# Designing a minibinder for the ribonuclease P protein component

Target, the ribonuclease P protein component: MNSWREARLRKHADYQSVYAASRKQFSASMTYFCRVRPADAPPVLPSAAIPRVGLTAGRVMGKAVERNRIKRRMREAVREHLQLLPGCVDVVLHPRKSVMTMEFTALSREVAEIFAKIAARIEREGVDALRAEQERQLAEPRKPWPGRARKPTPQKQAKP

Starting binder: PPLSKDEQWEQVMNTMFAFFEPHGKAMAEAEAAGDKAAIRRLNRAWDDFMDEMLERREEILNQ

Folding the sequences together gives this model.
């Protein structure tokens, strides 16, 4: 309970930083984003740096009771596997509606696999190299979306 | 020509960043001013915007 409270990503600005520094990643029941925190992020205790995990589960997931159930299931799965993440990482998870009804063991395994993939990439590529990549992404000009788009009507995707 | 899934995701990301920059600035100003009504409006705007983006995610994933 207490350790996962400290590991929650809370501020919208921190969510924005994760989205800006990363590309979306897919899993069977969720999409996710991650970043390695900047070297100049202010740690109170550098040796006590902990991972932070945020959840985004909007009204598309259902009514308030349904959203709360998804959030509770996600938080439990995250708590079980938080130790798999290195302390320098922020993660945002976007559950899909299937999380509400899937077996908890399968949900827990999927979260563990996501966290293991994140940790393995950091181990393979190194914190400094990932930070440099993220800084390059943040420095690139973003082309603004032309005009304010309402929800676009999807077109059928042509096969490659 | 129709947009690929990758191009659709790039549109979603660009739309998110067009929202994030002014929202973040407005939130910082509201917090500095102690303007609780503005903070509540900005939190609701974030929630409404993210709902729309998640709905778009589902549309793309179901293609």
């Amino acid at each position: 309970m207490n350790s996962w409270r400290e590991a929650r990503l809370r501020k919208h600005a921190d969510y924005q930083s994760v989205y800006a520094a990363s590309r979306k990643q897919f899993s069977a029941s969720m999409t996710y984003f991650c970043r390695v925190r900047p070297a100049d992020a202010p740690p109170v205790l550098p040796s006590a740096a902990i991972p932070r995990v945020g959840l985004t589960a909007g009204r598309v997931m259902g009514k308030a009771v349904e959203r709360n159930r998804i959030k509770r299931r996600m938080r439990e799965a995250v708590r079980e596997h938080l130790q798999l993440l290195p302390g320098c990482v922020d993660v945002v998870l976007h559950p899909r509606k299937s999380v509400m009804t899937m077996e908890f063991t399968a949900l827990s395994r999927e979260v563990a696999e996501i966290f293991a993939k994140i940790a393995a990439r950091i181990e393979r590529e190194g914190v400094d190299a990932l930070r440099a990549e993220q800084e390059r992404q943040l420095a690139e000009p973003r082309k603004p979306w032309p005009g304010r788009a309402r929800k676009p009507t999807p077109q059928k995707q042509a096969k490659p | 020509p129709p947009l690929s899934k990758d191009e659709q995701w790039e549109q979603v990301m660009n739309t998110m960043f067009a929202f994030f920059e002014p929202h973040g600035k407005a939130m910082a100003e509201a917090e500095a001013a102690g303007d609780k009504a503005a903070i509540r409006r900005l939190n609701r705007a974030w929630d409404d915007f993210m709902d729309e983006m998640l709905e778009r995610r589902e549309e793309i994933l179901n293609q």

All structures and binding effects described here are predicted by computation, and none has been measured in a laboratory.

## Mutant 1

What does F20Y/H23Y do to the binder's affinity for the target?

Result: It reduces predicted affinity. In the binder's first helix, Phe20 rests against target Gln16 and Tyr19, while His23 grazes target His12 and Gln16. The mutant cannot be placed reliably, so its contacts are unknown and neither tyrosine can be singled out. The starting design remains the current lead.

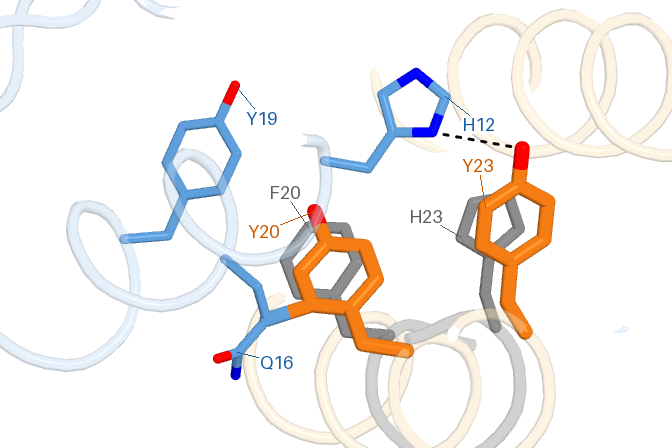
F20Y/H23Y near target His12, Gln16 and Tyr19, with old side chains in gray, new ones in orange and target residues in blue. Here and below, any dashes link polar atoms that lie close in one sampled model; the text counts only contacts that most of the models share.

## Mutant 2

D51Y/E59M: good idea or bad idea for binding?

Result: Bad idea; predicted binding drops sharply. In the binder's second helix, Asp51 lies against target Gly58 and Arg59, forming a salt bridge with the arginine and a hydrogen bond to its backbone. Binder Glu59 has no lasting contact. No dependable pose emerges, but tyrosine cannot supply the salt bridge, making D51Y the likelier cause. The current lead stands.

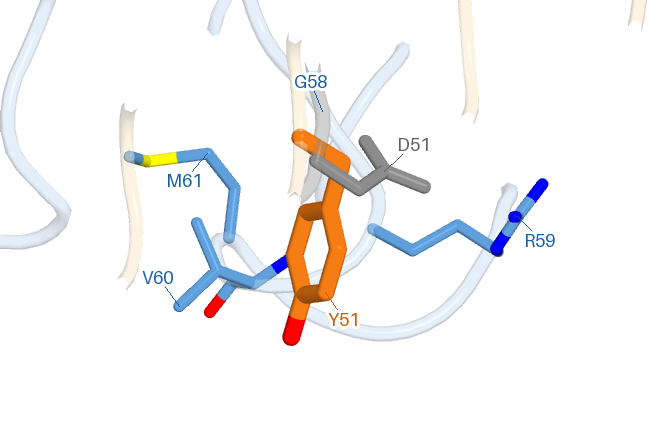
D51Y overlaid on the earlier design's pose, with target Gly58, Arg59, Val60 and Met61.

## Mutant 3

If I introduce D6E/L54A, does binding go down?

Result: No, predicted binding goes up greatly. Binder Asp6 has no stable partner, whereas the longer Glu6 forms a salt bridge with target Lys24. Binder Leu54 sits against target Thr56 and His94, while the small Ala54 only brushes target Val60.

The binder shifts, bringing its Arg57 against target His94 and its Glu58 against target Val60. Removing bulk may let the second helix settle better, though the two substitutions cannot be judged separately. This mutant becomes the current lead.

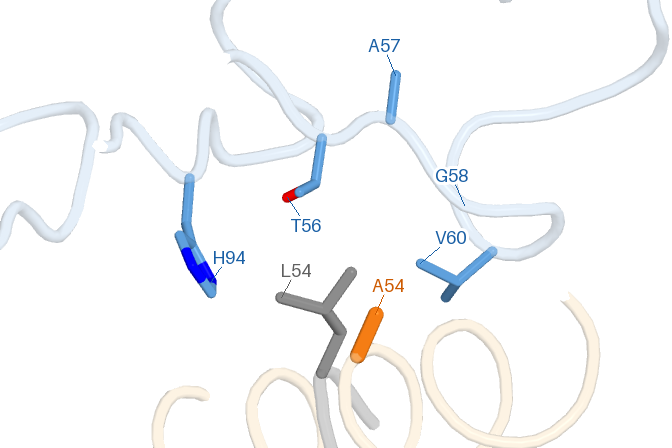
L54A with target Thr56, Val60 and His94.

## Mutant 4

What does A18G/D51F/E58D do to affinity?

Result: It greatly reduces predicted affinity, leaving no trustworthy pose. Phenylalanine cannot reproduce binder Asp51's salt bridge to target Arg59. Shortening binder Glu58 may compromise its contact with target Val60 and its salt bridge to target Arg96. Binder Ala18 has no regular contact, but glycine could loosen the helix. None of the three is kept.

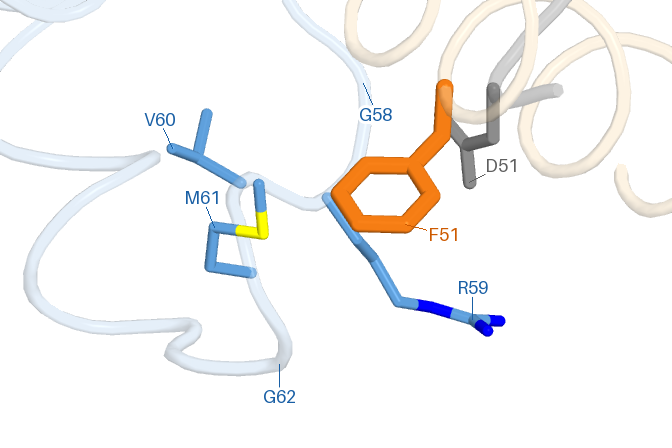
D51F beside the target stretch from Gly58 to Gly62.

## Mutant 5

Is L3W/N43S a good idea or a bad idea for binding?

Result: A bad idea, as modelled binding drops. Leu3, in a binder loop, only skims target Trp145, while Trp3 lies against target Trp145, Arg148 and Pro152. Binder position 43 grazes target His12 before and after. The added contacts do not explain the decline, although the pose also shifts. The current lead is unchanged.

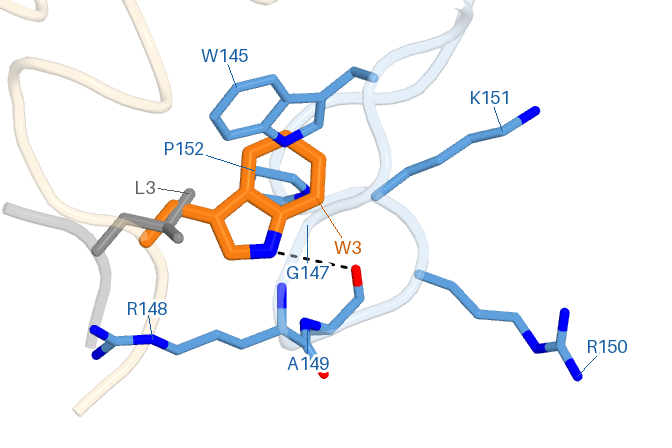
L3W with target Trp145, Arg148 and Pro152.

## Mutant 6

If I introduce F20Y/A54R/L61V, does binding go down?

Result: Yes, predicted binding drops steeply. In the current lead, Phe20 meets target Gln16 and Tyr19, Ala54 brushes target Val60, and Leu61 leans on target Arg96. The mutant's placement is uncertain. Arginine may crowd the space around position 54, but the other substitutions could also contribute. All three are discarded.

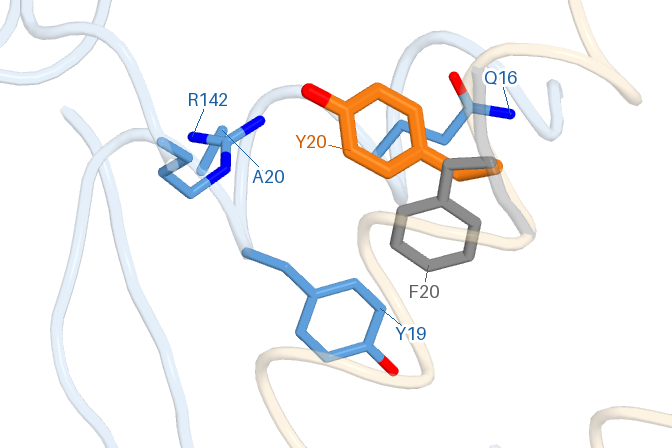
F20Y superimposed on the earlier design's pose, with target Gln16, Tyr19, Ala20 and Arg142.

## Mutant 7

How does E6Q/T15E affect affinity for the target?

Result: It lowers computed affinity. Neutral Gln6 in the binder loses the salt bridge to target Lys24. At binder position 15, threonine's hydrogen bond to target Arg148 gives way to glutamate resting on target Trp145. Either lost polar interaction could account for the decline, and the current lead stays.

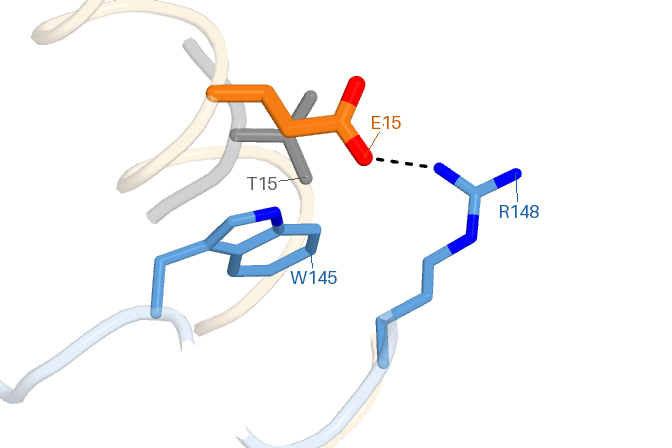
T15E with target Trp145 and Arg148.

## Mutant 8

F17L/W46Y/L61N: good idea or bad idea?

Result: Bad idea; predicted binding falls a long way, and no reliable pose remains. Binder Phe17 contacts target Tyr19, Ala20 and Arg142, binder Trp46 covers target His12, Tyr15 and Gln16, and binder Leu61 meets target Arg96. Smaller or more polar side chains may sacrifice packing, but the loss cannot be assigned to one site. The mutant is set aside.

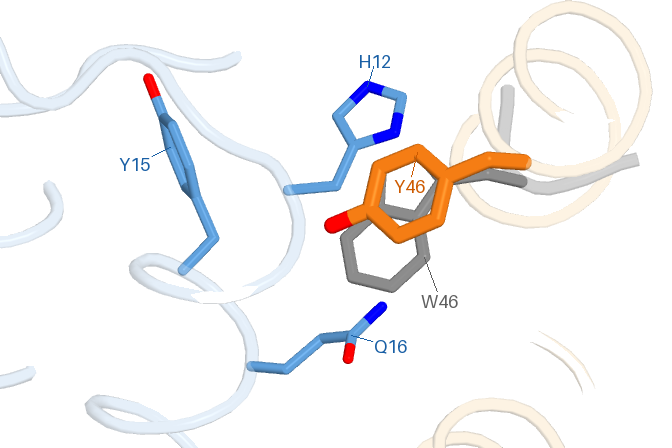
W46Y with target His12, Tyr15 and Gln16.

## Mutant 9

Does binding go down if I introduce W9F/L61M?

Result: Yes, it is predicted to drop sharply. Binder Phe9 touches target Lys24 and Phe26 as tryptophan does, and binder Met61 keeps leucine's contact with target Arg96. The unchanged partners offer no explanation, though the binder moves, suggesting that side-chain shape matters at one or both sites. The current lead holds.

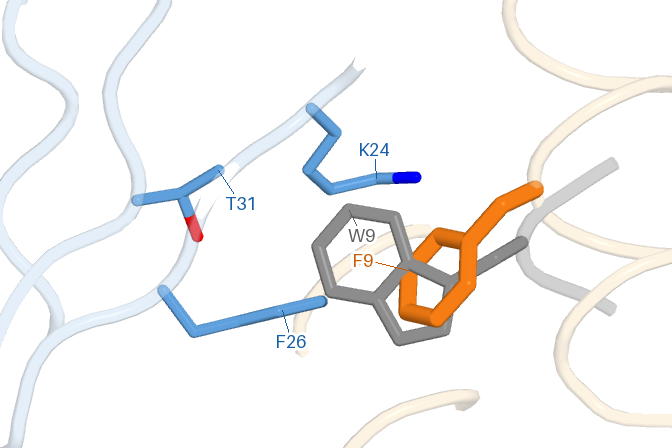
W9F with target Lys24, Phe26 and Thr31.

## Mutant 10

What does F17L/D48E/E59Q do to affinity?

Result: It raises predicted affinity. Binder Leu17 keeps phenylalanine's contacts with target Ala20 and Arg142 but loses target Tyr19. Binder Glu48 lacks aspartate's salt bridge to target Arg59, and binder position 59 has no lasting contact either way. Binder Gln11 also leaves target Trp145.

These losses do not explain the gain, but they show that some contacts can be spared. The mutant becomes the current lead, and its tolerance of F17L points toward W46Y or L61N as the trouble in mutant 8.

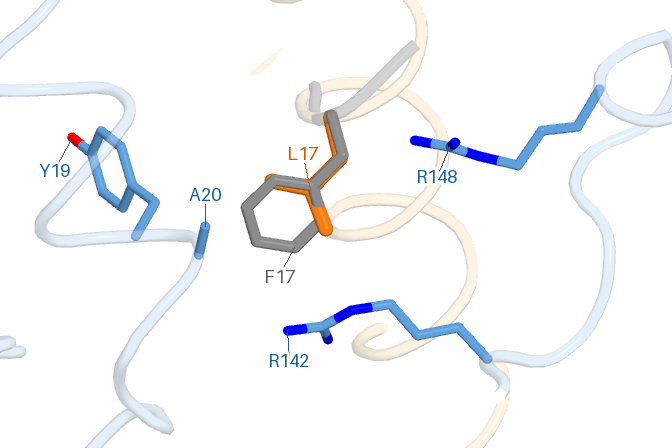
F17L with target Tyr19, Ala20, Arg142 and Arg148.

## Mutant 11

Is L17Q/M27Y a good or bad idea for binding?

Result: Bad; modelled binding weakens greatly, with no convincing pose. Binder Leu17 rests on target Ala20 and Arg142, while binder Met27 grazes target His12. Polar glutamine may suit the alanine's methyl group poorly, or tyrosine may be too bulky near the histidine. Neither is carried forward.

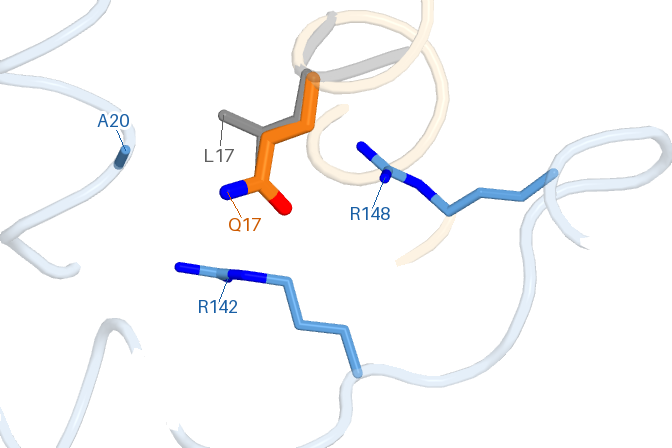
L17Q overlaid on the earlier design's pose, with target Ala20, Arg142 and Arg148.

## Mutant 12

If I introduce A54K/E55R, does binding go down?

Result: Yes, predicted binding drops heavily. Binder Ala54 lightly touches target Gly58 and Val60, and binder Glu55 lies against that valine. The mutant cannot be positioned with confidence. Two long, positive side chains may crowd this target loop and be repelled by its Arg59. The current lead is retained.

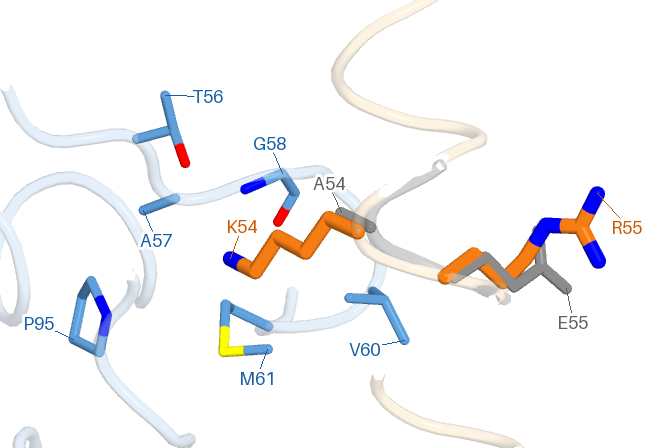
A54K/E55R laid over the earlier design's pose, with target Thr56, Gly58, Val60 and Met61.

## Mutant 13

What happens to affinity with N14D/F20Y?

Result: It is predicted to fall substantially, and the pose becomes uncertain. Binder Asn14 just reaches target Arg142, and binder Phe20 sits against target Gln16 and Tyr19. This third setback involving F20Y suggests that the added hydroxyl fits poorly, although none of the three tests it alone. The current lead stays.

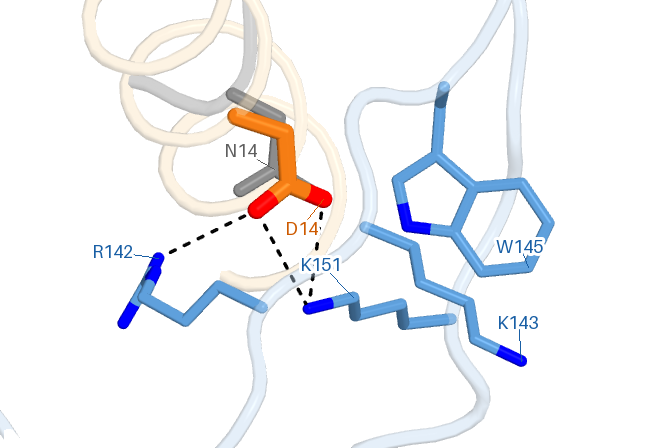
N14D with target Arg142, Lys143, Trp145 and Lys151.

## Mutant 14

N14M/W46E/D51Y: good idea or bad idea for binding?

Result: Bad idea; computed binding drops steeply. The substitutions remove binder Trp46's ring from target His12 and Tyr15 and binder Asp51's charge from target Arg59. Those losses probably outweigh changing binder Asn14, which only grazes target Arg142, but there is no reliable pose to check. The mutant is dropped.

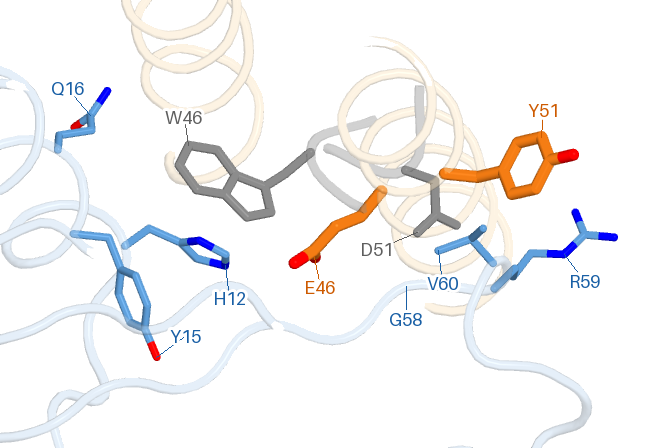
W46E/D51Y with target His12, Tyr15, Gly58 and Arg59.

## Mutant 15

Does introducing N14H/F20M make binding go down?

Result: No, predicted binding goes up. Binder His14 settles against target Arg142, which asparagine only brushes. Flexible, nonpolar Met20 preserves phenylalanine's contacts with target Gln16 and Tyr19. Elsewhere, binder Glu7 meets target Trp145, binder Glu10 gains a salt bridge to target Arg142, and binder Leu61 reaches target Phe26. This broader engagement plausibly explains the gain, with credit going to the pair. The mutant becomes the current lead.

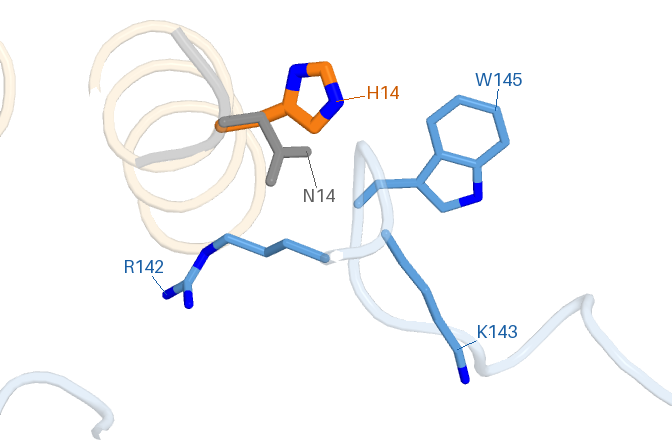
N14H with target Arg142, Lys143 and Trp145.

## Mutant 16

What does M50I/L61F do to affinity for the target?

Result: It greatly reduces predicted affinity. Binder Met50 rests on target Tyr19, and binder Leu61 on target Phe26 and Arg96. Both replacements are hydrophobic, yet no dependable pose results. Branched isoleucine or the larger phenylalanine may fit these surfaces poorly. The current lead stands.

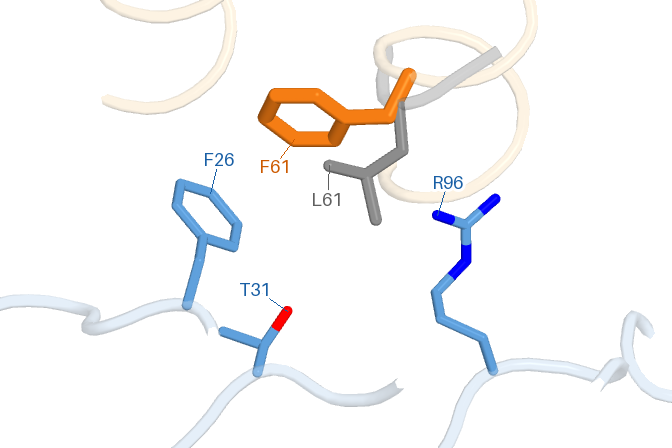
L61F superimposed on the earlier design's pose, with target Phe26, Thr31 and Arg96.

## The final design

The best design is mutant 15, which carries D6E/N14H/F17L/F20M/D48E/L54A/E59Q and is predicted to bind far better than the starting binder, with a confidently modelled interface.

Final sequence: PPLSKEEQWEQVMHTMLAFMEPHGKAMAEAEAAGDKAAIRRLNRAWDEFMDEMAERREQILNQ

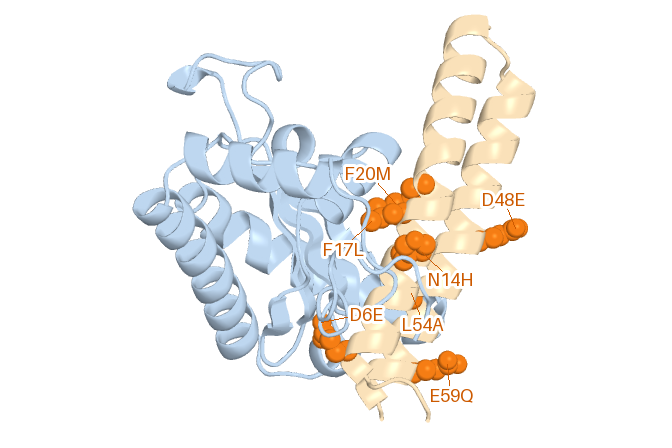
The whole final complex, with the target in pale blue, the binder in pale orange and side chains that differ from the start as orange spheres.

## What this target wants from a binder

The predictions favor a hydrophobic face against the target helix that runs through His12, Tyr15 and Tyr19. Binder Met13, Met16, Leu17, Met20 and Met50 gather around target Tyr19 in the final model, while binder Trp46 covers the other two. Binder Trp9 and Leu61 extend the packing to target Phe26, and binder His14 lies against target Arg142.

Around this face, the models favor acidic side chains facing the target's positive charges: binder Glu6, Glu10, Asp51 and Glu58 pair with target Lys24, Arg142, Arg59 and Arg96, respectively. A small residue at binder position 54 appears to let the second helix fit against target Val60 and His94.

The predictions disfavor binders with aromatics at 51, long positive side chains at 54 and 55, tyrosine at 20 or glutamine at 17, as well as the replacements tried for Trp9, Trp46, Met50 and Leu61. Because every mutant combines substitutions, each of these preferences is an inference from the combinations tested.